# Antibody Fv binding at an acidic site on a PqqD family protein

This site on a PqqD family protein from a Clostridiales bacterium mixes hydrophobic helix surfaces with many glutamates and aspartates. A binder has to cover the nonpolar patches while compensating the carboxylates it shields from water.

Target sequence: MKIKNGFILSRVGDDMVAVATGELSGEFSNLIVLNSVGTFLWEKLSAEGGADAESLASAVLEEYEIDEKTARADISVFLDRLSAAGILEN

Starting antibody Fv: VH: QVQLQESGGGLVQPRGSLKLSCAASGFTFSDYQMNWVRQAPGKGLEWVARILIKFFSLATYYADSVRDRFTISRDDSQSMLYLQMNNLKTEDTGIYYCVRDKRKPNPAYWGQGTTLTVSS VL: DIQLTQSPSSLAVSAGEKVTMNCKSSQNLLYSLIKKNVLAWYRQKPGQSPKLLIYWASTRASGVPDRFTGSGSGTDFTLTISSVQAEDLAVYYCKQYDGIHTFGGGTKLEIK

Predicted starting complex, target first:
């Protein structure tokens, strides 16, 4: 799974905002607001090669004091939202 | 300059109630999971409760000794952590610390504590 | 809740001696996905708030001297101080952090 090319991250106050640019801006005109965990996952998903659910869970367990069950559940919700919005590619 | 300042401790009779507060500054409070930890006089550390961040649904966890009597909560807009304590017992007596979870690369951070005494 | 049992409850050694203290968990603390144990060691010097020494059973926190070594996996964990110094006078706690947190009862280290 990978974030489609053409998004940039910009800081607005305490939040990060993902904004579509170039050709992608015609498809995505709304701002995508990310908290710190969402930004962390977005950066992993934007890296070359993208990420899968397993590697995201591993990264979250290493970064945060969180149990695996809670981490996987909330990552799944996040990925489902991005997929439903058409932001992810495989 | 990370700071955690606890307040609201005092003397309370058994079965009474009290609410502790912790004012946070010097970091983005909403990015950190938070805890209360207590220490009875001359005794060891006892974890009391924790509350996660919004991404993890603000999930709460409690030690068995306080479950159903204590409620942890947070106000991210005010950078405040709270502990509502009901049906207090003499064994709840101690220093209560506000504690920020570690989050790579930042270590866990402990406040100075506030003292609760539960006595007749 | 998970129980952590520390031993010994106290010990006294001379400066320069090696110290070993133990922590036993009632449940397995290994997160198989990351191959790390959710076990930490804290030091509390007299009159001070606790300070993190070790996390993931064996990773030293930033600024912690090499003389502190954490080891073990699963349910049995050890903190070793290879050459005790005067400033190591403290109570040492293990803590598990799998969802809920649990502290052990502590090991008091005294320097003769």
């Amino acid at each position: 799974m990978k974030i489609k090319n053409g998004f940039i991250l910009s800081r607005v106050g305490d939040d990060m905002v993902a904004v579509a640019t170039g050709e992608l801006s015609g498809e995505f005109s709304n701002l995508i607001v990310l908290n710190s965990v969402g930004t962390f996952l977005w950066e992993k998903l934007s890296a070359e090669g993208g990420a899968d659910a397993e590697s995201l869970a591993s990264a979250v367990l290493e970064e945060y004091e969180i149990d695996e069950k809670t981490a996987r559940a909330d990552i799944s919700v996040f990925l489902d939202r991005l997929s439903a919005a058409g932001i992810l590619e495989n | 300059q990370v700071q955690l300042q606890e307040s609201g401790g005092g003397l309370v009779q058994p079965r009474g109630s009290l609410k502790l507060s912790c004012a946070a500054s010097g970091f983005t409070f909403s990015d950190y999971q938070m805890n209360w930890v207590r220490q009875a006089p001359g005794k060891g550390l006892e974890w009391v409760a924790r509350i996660l961040i919004k991404f993890f649904s603000l999930a709460t966890y409690y030690a068995d000794s306080v479950r159903d009597r204590f409620t942890i909560s947070r106000d991210d807009s005010q950078s405040m952590l709270y502990l509502q304590m009901n049906n207090l017992k003499t064994e709840d007596t101690g220093i209560y610390y506000c504690v920020r979870d570690k989050r790579k690369p930042n270590p866990a951070y402990w406040g100075q504590g506030t003292t609760l005494t539960v006595s007749s | 809740d998970i129980q952590l049992t520390q031993s010994p409850s106290s010990l006294a050694v001379s400066a320069g001696e090696k110290v070993t203290m133990n922590c036993k968990s009632s449940q397995n603390l290994l997160y198989s996905l990351i191959k790390k144990n959710v076990l930490a060691w804290y030091r509390q010097k007299p009159g001070q708030s606790p300070k993190l020494l070790i996390y993931w059973a064996s990773t030293r926190a930033s600024g912690v001297p090499d003389r502190f070594t954490g080891s073990g996996s699963g349910t049995d964990f050890t903190l070793t101080i290879s050459s005790v110094q005067a400033e190591d006078l403290a109570v040492y706690y293990c803590k598990q952090y799998d969802g809920i947190h649990t502290f052990g009862g502590g090991t008091k280290l005294e320097i003769k």

All structures and binding effects here are computed with a model, not measured. Numbering is sequential along each chain and follows no antibody scheme. Binder residues are marked heavy or light, and all others belong to the target. Each trial mutates the best design so far, called the parent, and is compared with it.

## The acidic loop and its flanking helices

Trial 1 combines heavy R50Q with light K95E, and the predicted effect is strongly negative. Heavy Arg50 in CDR-H2 hydrogen-bonds to the backbone of target Glu65, a residue the glutamine only grazes. Light Lys95 in CDR-L3 also lies near Glu65, while its replacement has no stable contact. Removing positive charge beside this carboxylate probably hurts, though the two mutations cannot be separated.

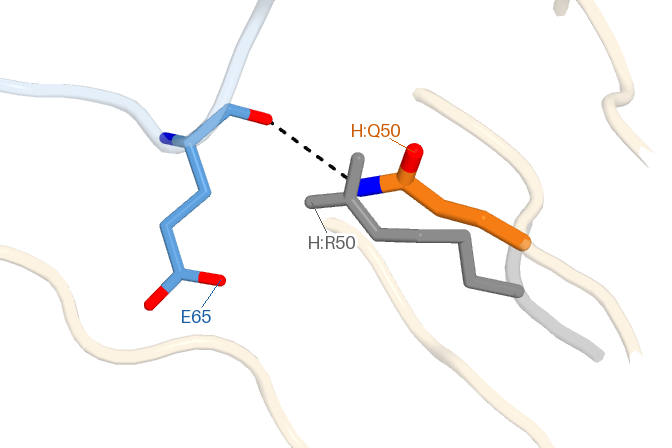
Heavy R50Q beside target Glu65, with the old side chain in gray, the new one in orange and the target in blue. The close-ups each come from a single predicted structure, whose polar contacts are dashed; the text follows the consensus of the predictions, so the two can differ.

Trial 2, light L33F in CDR-L1, scores below the parent. The leucine rests against target Glu54, Ala57, Ser58, Leu61 and Glu68. Phenylalanine keeps these contacts and reaches Arg72, but light Tyr31 loses its packing with Leu61, as does light Ile34 with Glu62. The larger ring may displace its neighbours.

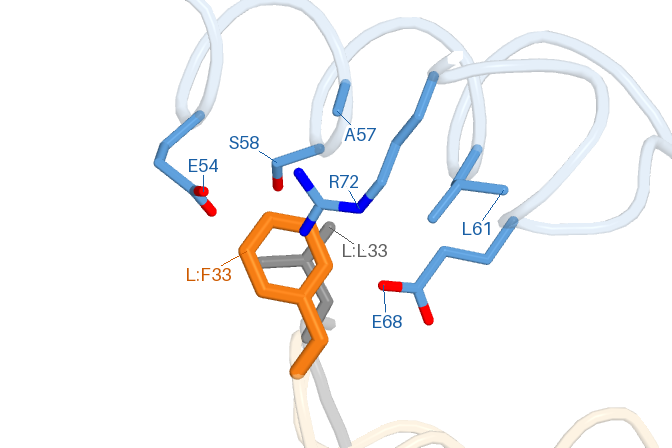
Light L33F among target Glu54, Ala57, Ser58, Leu61, Glu68 and Arg72.

## CDR-H2 and the hydrophobic patch

In trial 3, heavy F55I with heavy D101E is predicted to diminish binding greatly. Heavy Phe55 covers a patch formed by target Val37, Leu41 and Phe78, edged by Asn35 and Asp74. Heavy Asp101 in CDR-H3 sits against the like-charged Glu65. The variant cannot be placed reliably, so its contacts are unknown, but it removes the ring while leaving an acid at heavy position 101.

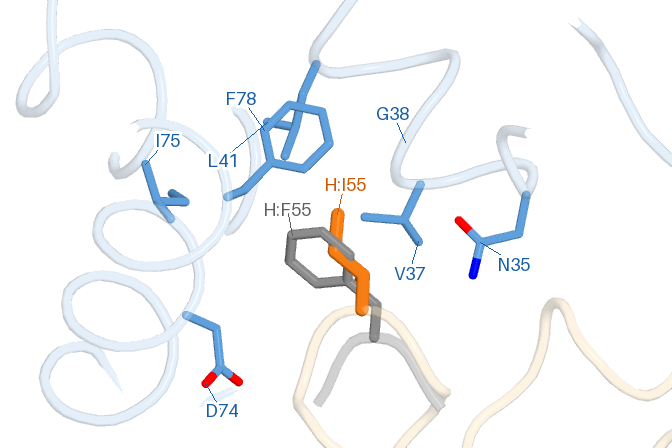
Heavy F55I at the target patch around Val37, Leu41 and Phe78.

Trial 4 makes heavy F55L alone and gives a poorer predicted binder. Leucine retains Val37 but gives up Asn35, Leu41, Asp74 and Phe78. New contacts from heavy Leu52 to Ile66 and from heavy Tyr61 to Thr70 do not make up the difference. The patch seems to need the reach and flat face of the ring as well as its hydrophobicity.

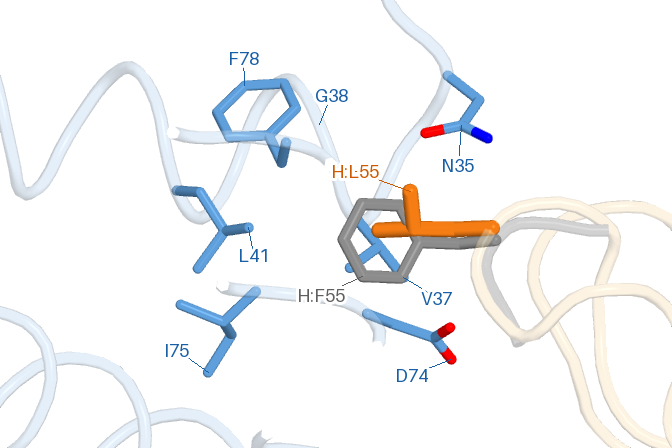
Heavy F55L with target residues including Val37, Leu41, Asp74 and Phe78.

## CDR-H3 along the acidic loop

Trial 5 pairs heavy D101T with heavy K104R, and the variant is predicted to bind more weakly. Threonine replaces the like-charge pairing at target Glu65 with a hydrogen bond. Arginine keeps the backbone hydrogen bond to Glu63 and adds a salt bridge. However, heavy Lys102 loses its packing and salt bridge with Glu65, which may outweigh both local gains.

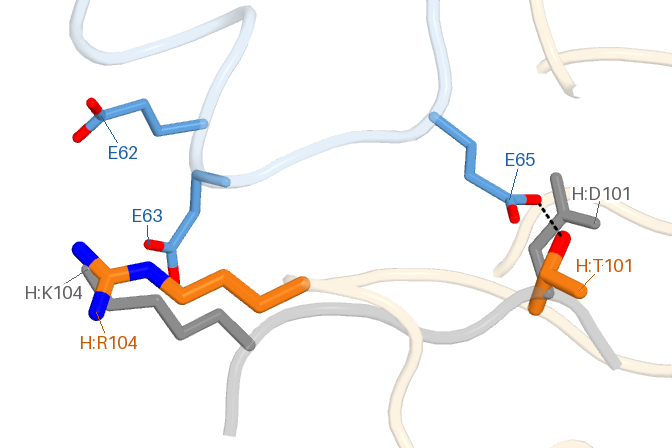
Heavy D101T and K104R near target Glu62, Glu63 and Glu65.

For heavy R103Y, in trial 6, the predicted effect is negative. Tyrosine preserves the packing and hydrogen bond with target Tyr64 but cannot form arginine's salt bridge to Glu63. Heavy Lys102 again loses its salt bridge, and heavy Lys104 its backbone hydrogen bond to Glu63. The arginine's charge probably helps seat this whole stretch.

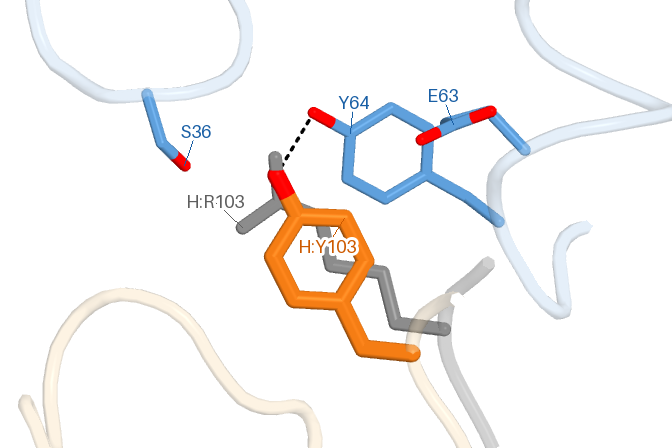
Heavy R103Y with target Ser36, Glu63 and Tyr64.

## The helical faces under CDR-H2 and CDR-L1

Trial 7, heavy F55R with light I34L, scores far below the parent. Light Ile34 normally lies against target Ser58, Leu61 and Glu62, but the variant has no dependable pose for comparison. Putting a charged group where heavy Phe55 covers nonpolar residues is a plausible cause, though the light mutation may contribute.

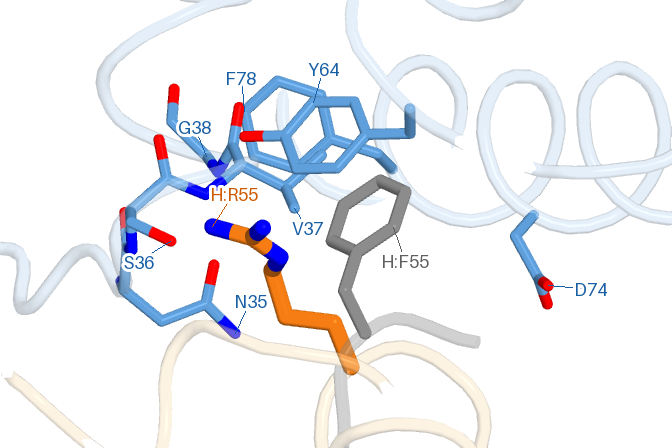
Heavy F55R, laid onto the parent's pose, near target Val37, Tyr64, Asp74 and Phe78.

Light L33N and light I34V together, in trial 8, are predicted to diminish binding sharply. Both original side chains cover target Ser58 and Leu61. The new arrangement is uncertain, but a polar amide next to a shorter hydrophobic side chain may fit this helix face poorly.

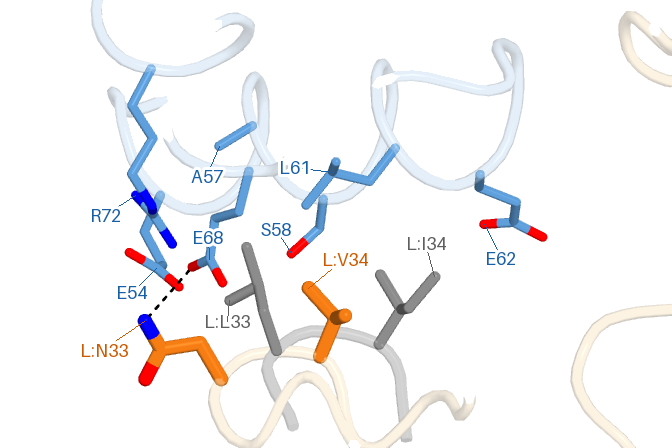
Light L33N and I34V with target residues including Ser58, Leu61, Glu62 and Glu68.

Trial 9 joins heavy F55L to heavy R103E and yields a much poorer predicted binder. No reliable pose emerges. The leucine alone is less damaging in trial 4, which suggests that the charge reversal adds a penalty: an acid replaces the salt-bridge partner of target Glu63.

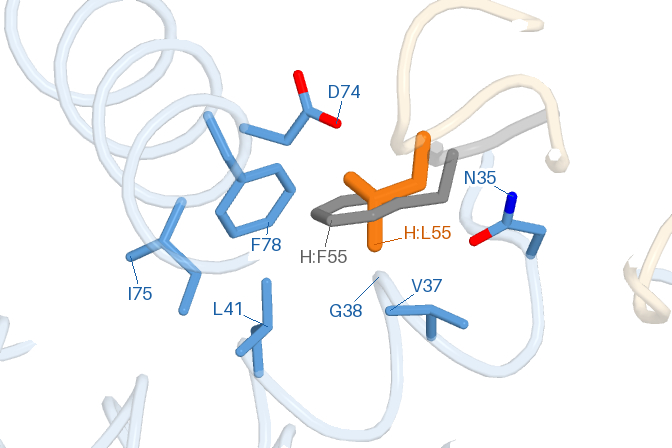
Heavy F55L facing target Asn35, Val37, Leu41 and Phe78.

## The rim of the interface

Trial 10 introduces heavy T28I and heavy I53V, which together are predicted to boost binding. Heavy Thr28 in CDR-H1 has no lasting contact, whereas isoleucine reaches target Asp14. Heavy Ile53 brushes Val37 and Tyr64, and valine brushes only Val37. Nearby, heavy Phe55 gains Gly38, heavy Phe56 gains Val37, and heavy Tyr61 hydrogen-bonds to Thr70. The benefit could come from the new rim contact, a better-seated CDR-H2, or both. The two mutations are carried forward.

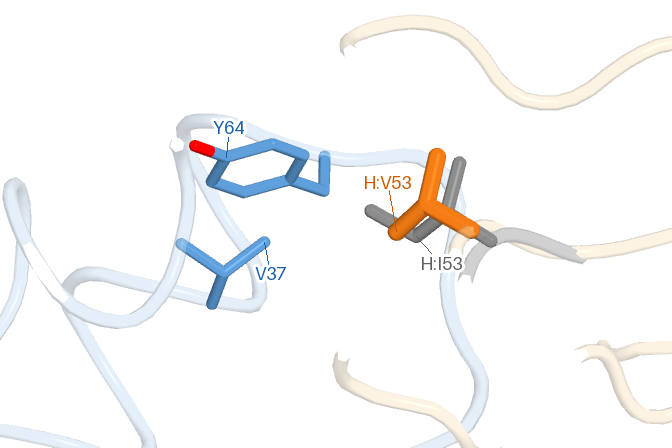
Heavy I53V beside target Val37 and Tyr64.

With light G99Q in CDR-L3, trial 11 scores above the new parent. Glycine scarcely meets target Asp67, while glutamine packs against it, although heavy Tyr61 loses its bond to Thr70. A neutral polar side chain probably adds contact here without repelling the carboxylate. This variant becomes the parent.

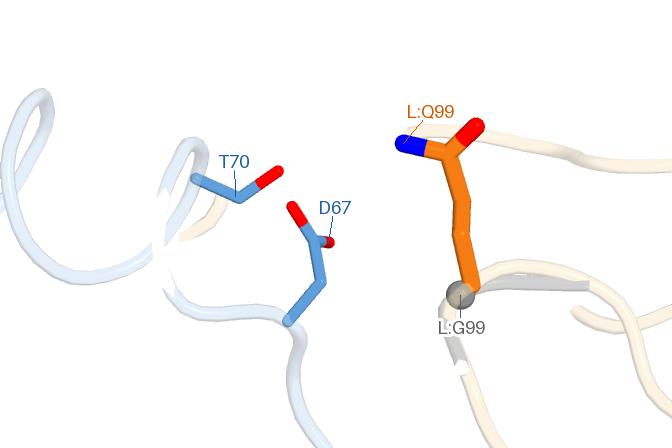
Light G99Q near target Asp67 and Thr70.

## Around target Val37 and Leu61

Trial 12 makes heavy K54Y and heavy F55N, and the variant is predicted to bind far more weakly. Heavy Lys54 only skims target Asn35, while the tyrosine makes a backbone hydrogen bond to it. The asparagine keeps Asn35 and Val37 but loses Gly38, Leu41, Asp74 and Phe78. As in trial 4, uncovering the hydrophobic patch is the likely cost.

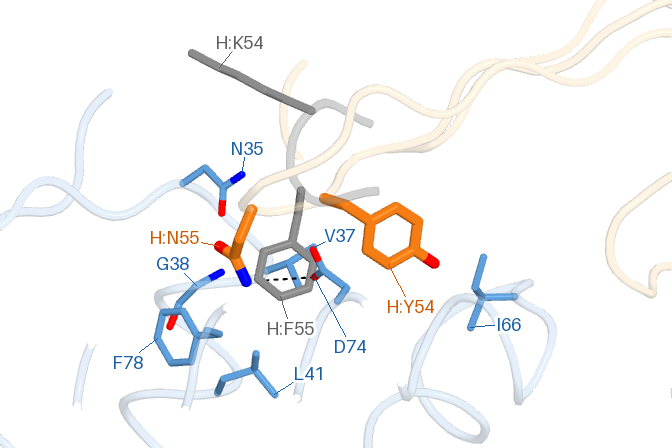
Heavy K54Y and F55N with target residues including Asn35, Val37, Leu41 and Phe78.

In trial 13, light I34R plus light Y97W has a negative predicted effect. Arginine keeps the isoleucine's packing partners and adds a hydrogen bond to target Ser58 and a salt bridge to Glu62. Tryptophan lies against Glu65, as the tyrosine does. The contacts do not explain this result.

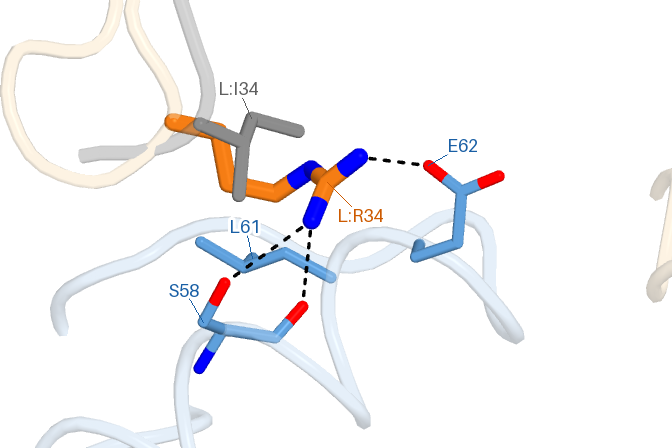
Light I34R with target Ser58, Leu61 and Glu62.

Trial 14, heavy R50Y with light I34A, gives a far poorer predicted binder. The model cannot settle on a pose. Alanine offers less surface than isoleucine to target Leu61, and tyrosine lacks arginine's positive charge near Glu65, so either mutation could be responsible.

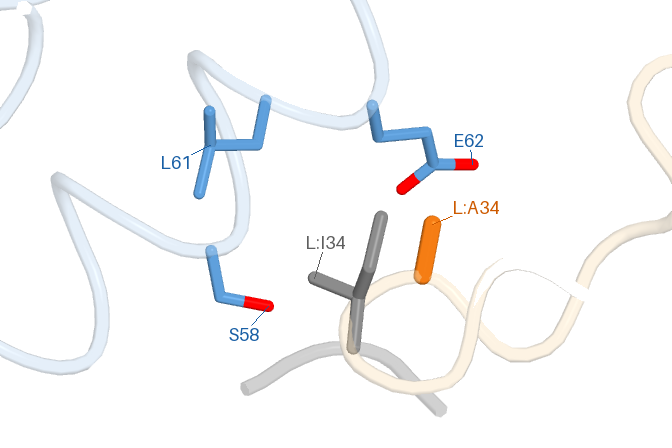
Light I34A opposite target Ser58, Leu61 and Glu62.

## CDR-L1 and CDR-H3 at target Glu68 and Glu65

Trial 15 combines heavy P105D with light L33T, and the variant is predicted to bind more tightly. Neither residue at heavy position 105 makes a stable target contact. Light Thr33 gives up Glu54 but keeps the leucine's other packing partners, reaches Arg72, and hydrogen-bonds to Glu68 and Arg72. Light Tyr31 also gains Glu68, heavy Leu52 meets Ile66, and heavy Asp31 bonds to Ser36 as heavy Arg103 lets go of it. Threonine's methyl and hydroxyl seem well matched to this mixed surface, though an indirect effect of heavy P105D is possible. Both mutations enter the parent.

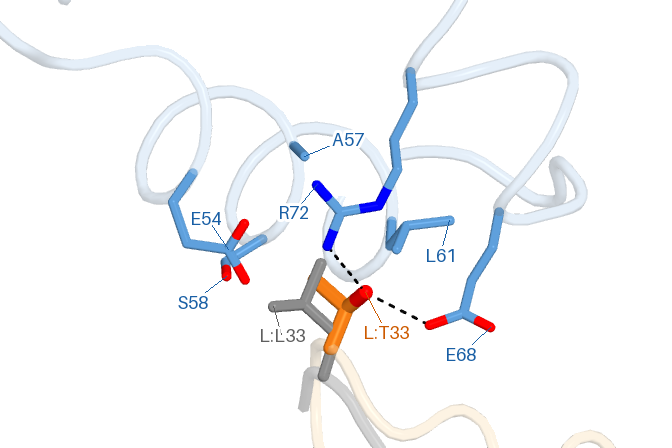
Light L33T among target Glu54, Ala57, Ser58, Leu61, Glu68 and Arg72.

Heavy D101Q with light S32N, in trial 16, scores far below the parent. Glutamine hardly reaches target Glu65, against which the aspartate packs, and asparagine loses the serine's faint contact with Glu68. Heavy Lys102 loses its backbone hydrogen bond and salt bridge to Glu65, and heavy Lys104 its backbone bond to Glu63. Together with trial 5, this suggests that heavy Asp101 helps shape CDR-H3 despite its charge.

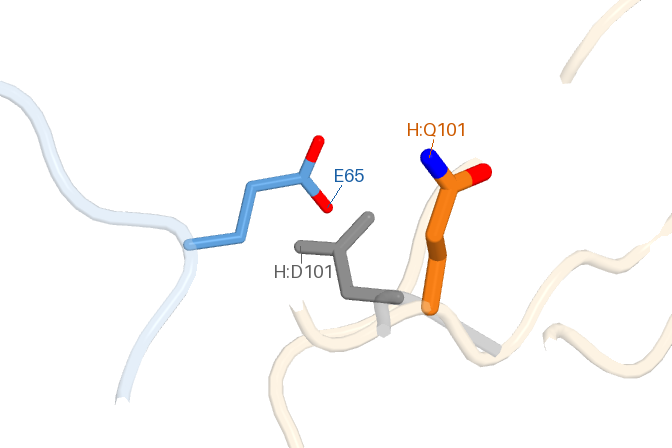
Heavy D101Q beside target Glu65.

## The whole interface

The best design comes from trial 15 and carries heavy T28I, I53V and P105D with light L33T and G99Q. It is a far better predicted binder than the starting Fv, and its interface is modelled with confidence.

Final sequence: VH: QVQLQESGGGLVQPRGSLKLSCAASGFIFSDYQMNWVRQAPGKGLEWVARILVKFFSLATYYADSVRDRFTISRDDSQSMLYLQMNNLKTEDTGIYYCVRDKRKDNPAYWGQGTTLTVSS VL: DIQLTQSPSSLAVSAGEKVTMNCKSSQNLLYSTIKKNVLAWYRQKPGQSPKLLIYWASTRASGVPDRFTGSGSGTDFTLTISSVQAEDLAVYYCKQYDQIHTFGGGTKLEIK

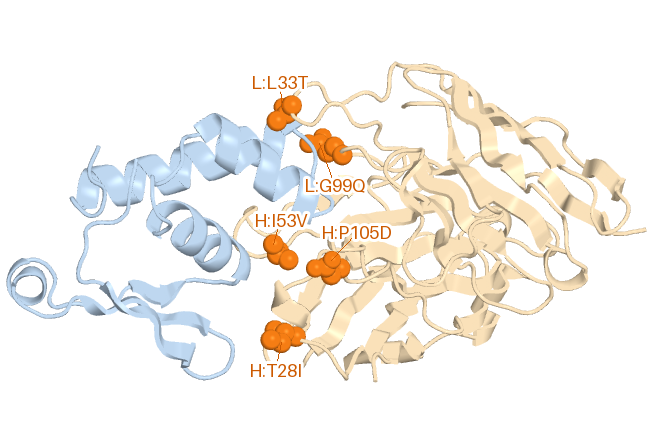
The final complex, with the target in pale blue, the binder in pale orange and side chains that differ from the start as orange spheres.

On the hydrophobic patch of target Val37, Leu41 and Phe78, the predictions favor an aromatic ring. Heavy Phe55 supplies it, with heavy Phe56 alongside on Val37 and Ile66. Every variant with an aliphatic, polar or charged replacement for heavy Phe55 scores lower, although only leucine is tested alone.

From target Glu63 to Glu65, they favor positive charge and backbone hydrogen bonds, provided by heavy Arg50, heavy Lys102, heavy Arg103, heavy Lys104 and light Lys95. Variants that remove or reverse positive charge here are poorer predicted binders. So are those that replace heavy Asp101, although each also carries another mutation.

Over target Leu61, the favored pairing is a compact hydrogen-bonding threonine at light position 33 and isoleucine at light position 34, while a bulky ring at light position 33 is disfavored. At the rim, the predictions favor neutral side chains that reach unused surface, such as light Gln99 on Asp67 and possibly heavy Ile28 on Asp14. They disfavor new contacts that come at the expense of the aromatic packing or the CDR-H3 salt bridges.